# Fitting a nanobody to a phage tail protein

Our target is a phage tail protein from Vibrionaceae.

Target sequence: MEIFEIKLGNSIGPVKLGMTETEVNNVIGAPDCIYGHRHHFLDGLMVDFDNEGRVEFIEAAASELFSTTLLGFDVHRTLATNVLERIQLEGNYDHSDPELGYSYVFKELQLSFWRPTLPDLEEGERLYFQSVAIAAEGYFE

Starting nanobody: EVQLVESGGGLVQTGDSLRLSCAASGSTSRINAMAWFRQAPGKQRELVARVDDAGSTYYADFAKVRFTISRDTAKQTVYLQMSSLRPEDTAVYYCAVGRGMLSYWGQGTQVTVSS

Computed backbone of the complex, before any changes:
Amino acid sequence: MEIFEIKLGNSIGPVKLGMTETEVNNVIGAPDCIYGHRHHFLDGLMVDFDNEGRVEFIEAAASELFSTTLLGFDVHRTLATNVLERIQLEGNYDHSDPELGYSYVFKELQLSFWRPTLPDLEEGERLYFQSVAIAAEGYFE
Amino acid sequence: EVQLVESGGGLVQTGDSLRLSCAASGSTSRINAMAWFRQAPGKQRELVARVDDAGSTYYADFAKVRFTISRDTAKQTVYLQMSSLRPEDTAVYYCAVGRGMLSYWGQGTQVTVSS
Repeated sequence: MEIFEIKLGNSIGPVKLGMTETEVNNVIGAPDCIYGHRHHFLDGLMVDFDNEGRVEFIEAAASELFSTTLLGFDVHRTLATNVLERIQLEGNYDHSDPELGYSYVFKELQLSFWRPTLPDLEEGERLYFQSVAIAAEGYFE
Repeated sequence: EVQLVESGGGLVQTGDSLRLSCAASGSTSRINAMAWFRQAPGKQRELVARVDDAGSTYYADFAKVRFTISRDTAKQTVYLQMSSLRPEDTAVYYCAVGRGMLSYWGQGTQVTVSS
């Protein structure tokens, strides 16, 4: 299983913010499919390009082909509450986010997490994030 | 800038069906996620269904059997087909879209299901 480390403000695994399409394809191969500006790779890695053809957003969903790590832990296999606790040592998430609970956006880190289910009191600590994303400066306003 | 207009809500009876529509306009070519949420009085807003640009869907447990999310790319429209409606489905239903993050939200459309 390949391990893709998140480097905040920079990259997920081999894909870096600011890369051209050709550069992305050179480091991870051709996309599985393309929808508009979004290229899909490896059954869970999604790369969006800006209007100048450069990577502005990288999203990693839970995948069986790779794991995604941040600060030494697997973001999809660590309880969401523990992920948030650790990341909050680095920055704060937007408490005014209308999707808060499903989404946690750390604007200062240009980092976001998402899950399809809100925790309830009985199950909250067992839920995992389905995706994590990083973005170019200014993407999360 | 993306603008969203929901429609299709209303007052219906238990067991009825409704189709909600959400028309998106503006800079929509970069939208890669679309969803319906609902909020009943006194409750948290909750996800009903989400669809991405590849057609993958997620549904809340209460929606899995009775509701279907879909999109019409040519019309820039996302739909929620709701069947077998129950009084507990009474809520304001919101359309939301975005790139990675659901940044754009409609004003909502009321669905009221009477017993």

The site on the target consists of β-strands and adjoining loops. It mixes aromatic residues, such as Y35, W114 and Y139, with charged ones, such as R38, E56 and E99. Numbering runs sequentially along each chain and follows no antibody scheme.

Every structure and outcome here is a computed prediction, untested by experiment. Each design adds mutations to the template, the best nanobody so far. We begin with one that has no reliably predicted position on the target.

## 1. D53→R and L102→M

Is D53→R in CDR2, together with L102→M in CDR3, a gain or a loss for binding? A predicted loss. One mutation reverses a charge, and the other makes a hydrophobic side chain more flexible. Neither this design nor the template docks convincingly, so contacts offer no explanation, and the template stays.

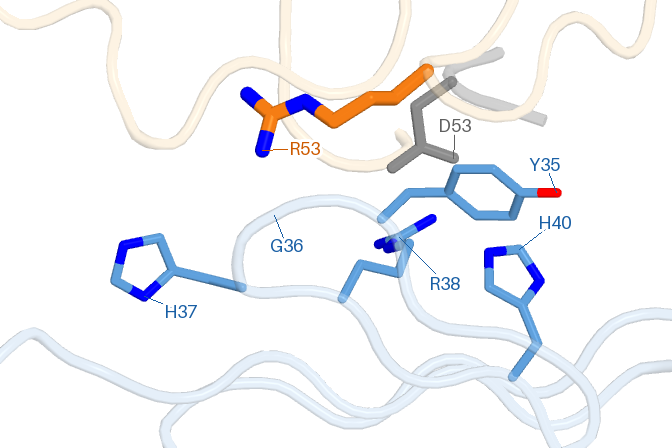
D53→R near target Y35, H37, R38 and H40, with the old side chain gray, the new one orange and target residues blue. The close-ups each come from a single predicted structure, whose polar contacts are dashed; the discussion ignores those that don't recur across predictions.

## 2. Y58→E and R99→N

In what direction, if any, would Y58→E in CDR2 and R99→N in CDR3 move binding? Downward, by prediction. Both make the nanobody more negative, but with its placement still uncertain we cannot blame any particular repulsion. We keep neither.

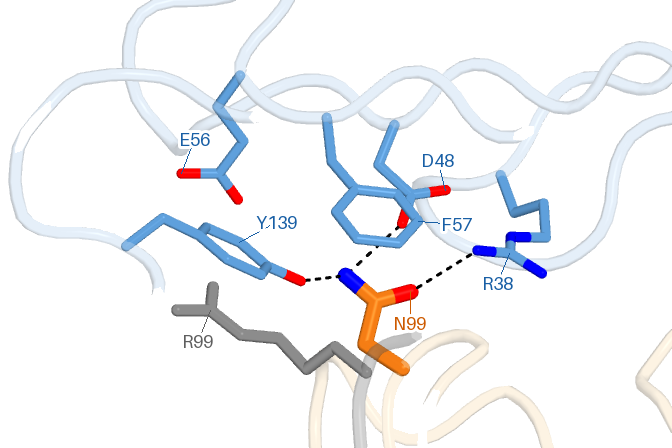
R99→N beside target R38, D48, E56, F57 and Y139.

## 3. D52→T and M101→F

Does a design with D52→T in CDR2 and M101→F in CDR3 gain or lose affinity? It loses predicted affinity. Removing an acid and swapping a flexible side chain for a rigid ring still yields no dependable complex to interpret. Both mutations are dropped.

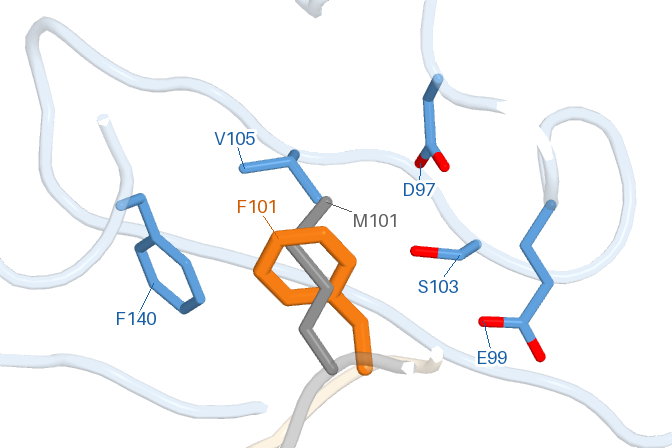
M101→F with target E99, S103, V105 and F140.

## 4. A54→Y and R99→F

Would you call A54→Y in CDR2 with R99→F in CDR3 a gain or a loss? The model suggests a loss. Aromatic rings often serve interfaces well, yet these bring no settled binding mode. The starting nanobody remains our template.

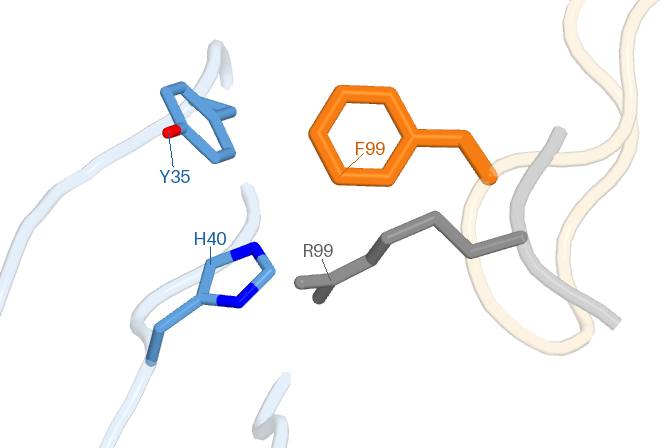
R99→F near target Y35 and H40, with the old binder overlaid on the new pose.

## 5. N32→H and R50→L

Which way would N32→H in CDR1 and R50→L in CDR2 move binding? Upward, in the prediction. The nanobody now takes a well-defined position, with its H32 against target R38 and its L50 against target W114.

A histidine ring can stack on arginine's flat charged group, while leucine can cover tryptophan without burying a charge. Either could explain the improvement, and both enter the template.

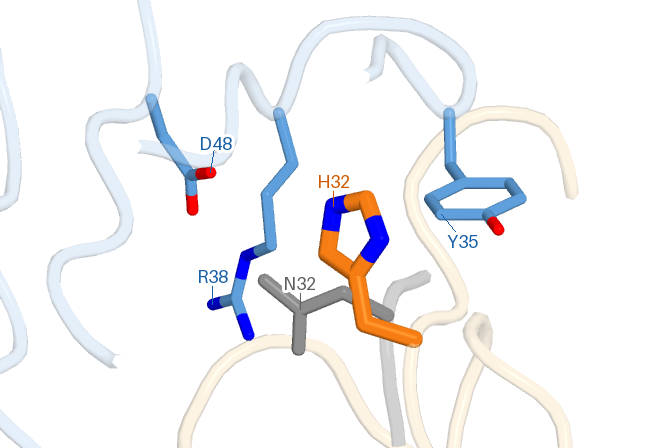
N32→H among target Y35, R38 and D48.

## 6. H32→A and R99→W

Is affinity gained or lost with H32→A and R99→W? Predicted affinity falls sharply. In the template, H32 rests on target R38, while R99 forms a salt bridge with target E56 and both touches and hydrogen-bonds to target Y139.

Alanine has no ring, tryptophan has no charge, and the design no longer docks reliably. Either loss may be responsible, and we keep the template.

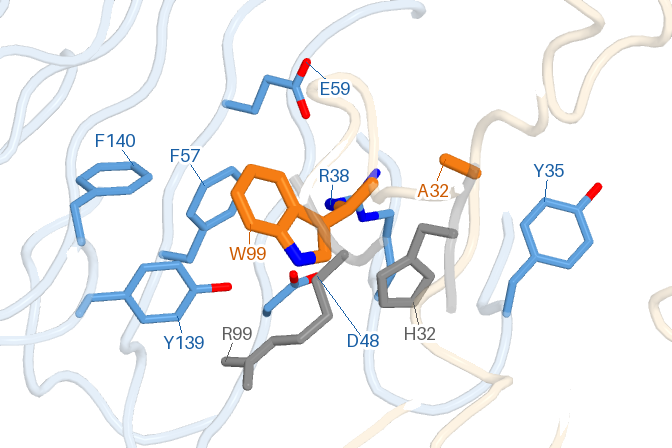
R99→W and H32→A with target residues including R38, F57 and Y139.

## 7. H32→N and D53→G

In your view, are H32→N and D53→G a gain or a loss? A large computed loss. The template sets H32 against target R38 and D53 against target Y35, and with both replaced, the placement becomes uncertain again. L50 is still present, so it apparently cannot hold the arrangement alone. Neither mutation is retained.

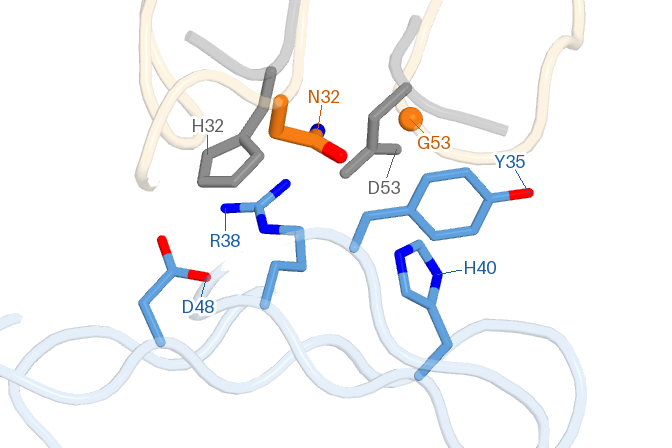
H32→N and D53→G near target Y35, R38, H40 and D48.

## 8. S29→H and L102→N

Where, if anywhere, would S29→H in CDR1 and L102→N take binding? Predicted binding stays about where it is. H29 lies against target H37, which serine only grazes, and binder position 102 moves from target E99 to Y139.

The whole nanobody shifts. Its R30 leaves target H37 and N51 for Y139, and its R99 switches salt bridges from target E56 to E59. The gains seem to offset the losses, and the template stands.

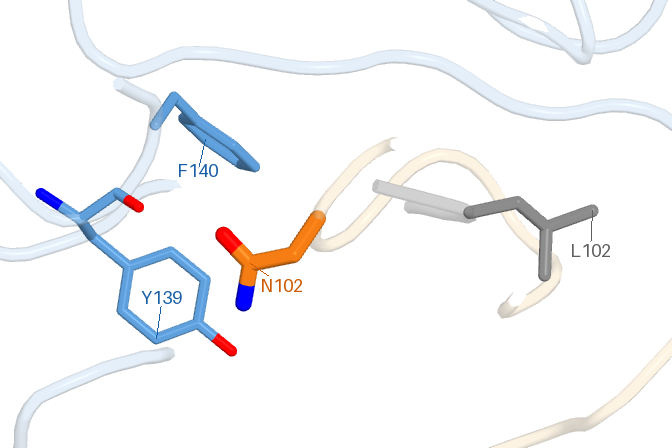
L102→N beside target Y139 and F140, with the old binder overlaid on the new pose.

## 9. G98→R

Does G98→R in CDR3 gain or lose affinity? It gains modelled affinity. Glycine makes no lasting contact, whereas arginine forms a salt bridge with target E99 and lies against W114. A long, positive side chain plausibly suits this pairing of acid and ring.

Elsewhere, binder H32 adds a hydrogen bond to target R38, binder M101 trades target F140 for E59 and S131, and binder L102 leaves target E99. This lone mutation earns the credit and joins the template.

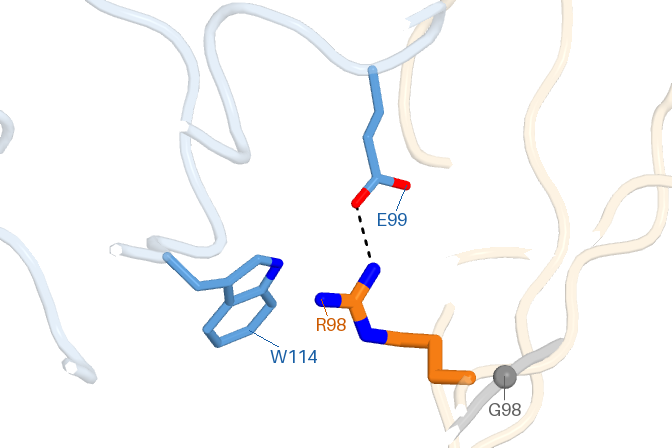
G98→R with target E99 and W114.

## 10. Y58→F

Is Y58→F, which removes just a hydroxyl, a gain or a loss? A predicted gain. Both rings sit against target P116, and elsewhere binder R99 stops resting on target Y139, so the contacts do not explain the result. Perhaps a less polar ring is easier to bury beside proline. We carry F58 forward.

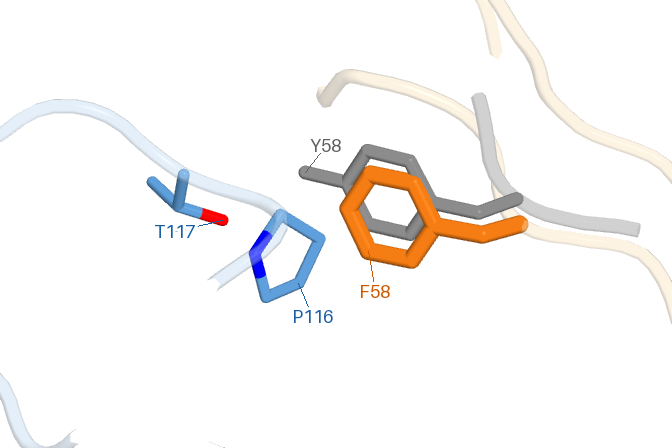
Y58→F beside target P116 and T117.

## 11. R30→L and L50→P

In what direction would R30→L in CDR1 and L50→P move binding? Downward, the model says. Binder R30 lies along target H37 and D50, hydrogen-bonds to N51 and pairs with E56. Leucine keeps only the H37 contact.

Meanwhile, P50 loses leucine's hold on target W114. Binder L47 also leaves target P116, and binder D53 loses a hydrogen bond to target H40. A new contact between binder R45 and target P98 apparently cannot compensate, so the template is unchanged.

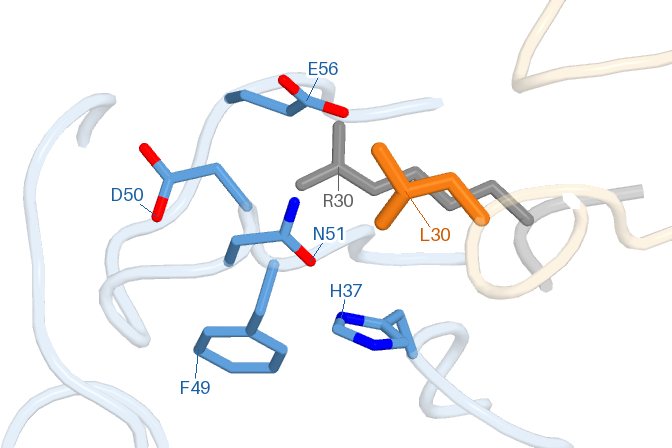
R30→L with target H37, F49, D50, N51 and E56.

## 12. R98→K and G100→A

Do R98→K and G100→A, both in CDR3, raise or lower affinity? They lower the expected affinity. Lysine preserves the salt bridge to target E99 and touches W114, which R98 no longer steadily does in this template. Alanine presses on target F57 and Y139, where glycine only brushes those rings, R38 and D48.

The contacts show no obvious cause. The added methyl may crowd the loop, or lysine may pair less well than arginine. We keep neither.

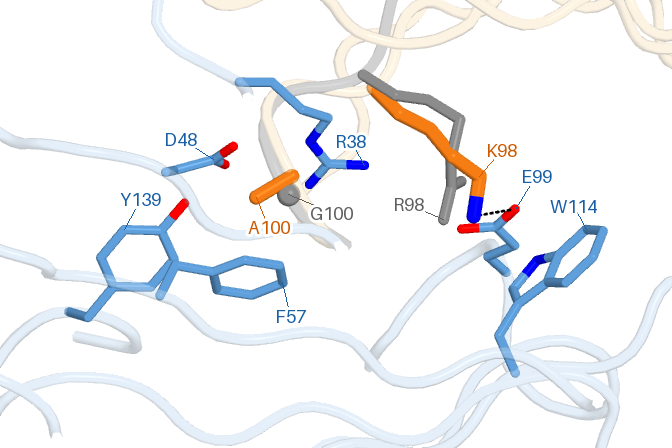
G100→A and R98→K with target residues including F57, E99, W114 and Y139.

## 13. F58→Y and G100→E

Would you expect a gain or a loss from F58→Y with G100→E? The prediction is a heavy loss, and the complex is no longer well defined. Tyrosine at 58 has already proved compatible with docking against target P116, so suspicion falls mainly on glutamate. It brings bulk and negative charge where glycine skims target D48, F57 and Y139. The template stays.

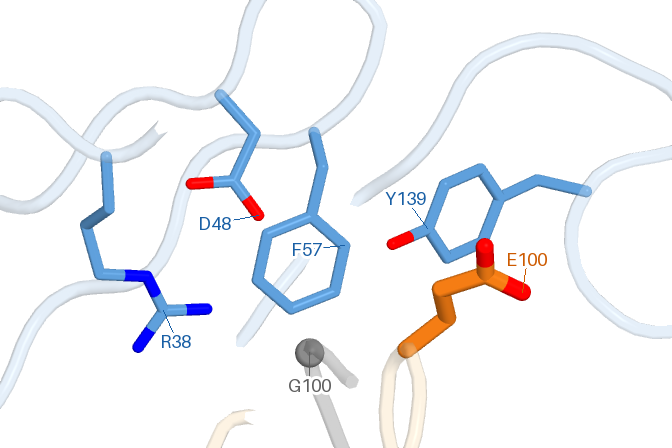
G100→E among target R38, D48, F57 and Y139.

## 14. R99→N and G100→Y

Which way does binding go with R99→N and G100→Y? Steeply downward, as computed. N99 gives up the salt bridge to target E56 and merely grazes Y139. Y100, for all its size, makes only glancing contact with target F57 and Y139.

Binder R98 regains target W114, but binder R30 loses target D50. The design seems to surrender a charge pair for a ring that finds little purchase, and we set it aside.

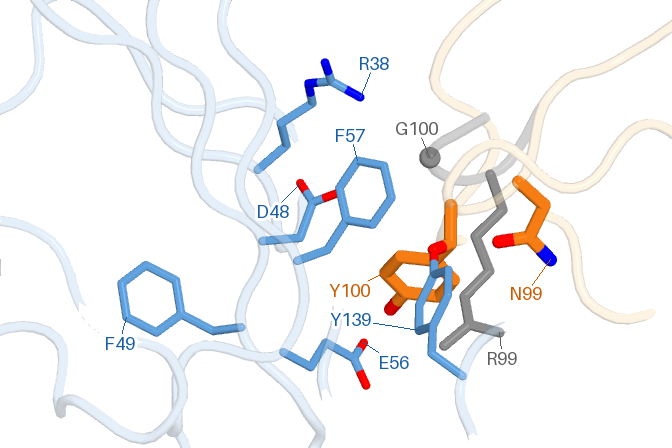
G100→Y and R99→N with target residues including D48, E56, F57 and Y139.

## 15. V97→M and L102→F

Does the nanobody gain or lose affinity with V97→M and L102→F in CDR3? It gains predicted affinity. Position 97 has no lasting target contact before or after, and F102 meets target Y139 and F140 just as leucine does. A ring may fit that aromatic pair better, though methionine could also help by shaping the loop. Both are kept.

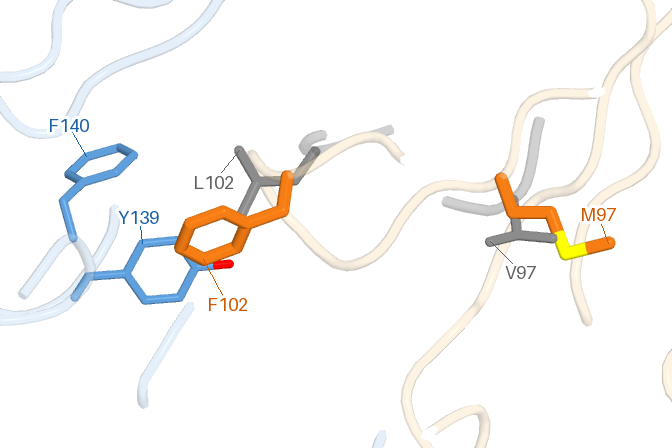
L102→F and V97→M with target Y139 and F140.

## What does this target want from a binder?

The best design carries N32→H, R50→L, Y58→F, V97→M, G98→R and L102→F. It is predicted to bind far better than the starting nanobody, with a confidently modelled interface.

Final sequence: EVQLVESGGGLVQTGDSLRLSCAASGSTSRIHAMAWFRQAPGKQRELVALVDDAGSTFYADFAKVRFTISRDTAKQTVYLQMSSLRPEDTAVYYCAMRRGMFSYWGQGTQVTVSS

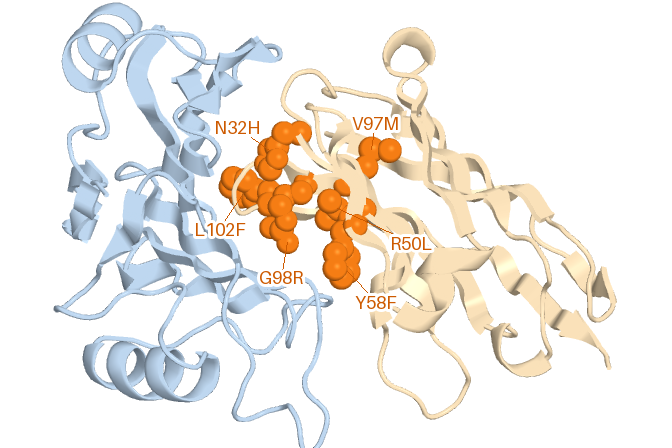
The final complex, with the target pale blue, the binder pale orange and side chains that differ from the start as orange spheres.

The predictions favor hydrophobic side chains over the target's rings. Binder M101 nestles among target F57, V105, I134, Y139 and F140, with its backbone hydrogen-bonded to Y139 and binder F102 alongside. L50 covers target W114, and F58 meets target P116, where phenylalanine is preferred to tyrosine. The framework contributes too, with F37 and L47 on target Y102 and W105 on target P98 and E99.

Around these contacts, the models favor complementary charges: arginines at binder 30 and 99 toward target E56, arginine at 98 toward target E99, and aspartate at 53 toward target R38, which also meets the ring of binder H32.

They disfavor designs that strip away these side chains, put proline at 50 or enlarge G100, so that position is best left as glycine. These warnings all come from paired mutations, so the firmest single preferences in the predictions are R98 and F58.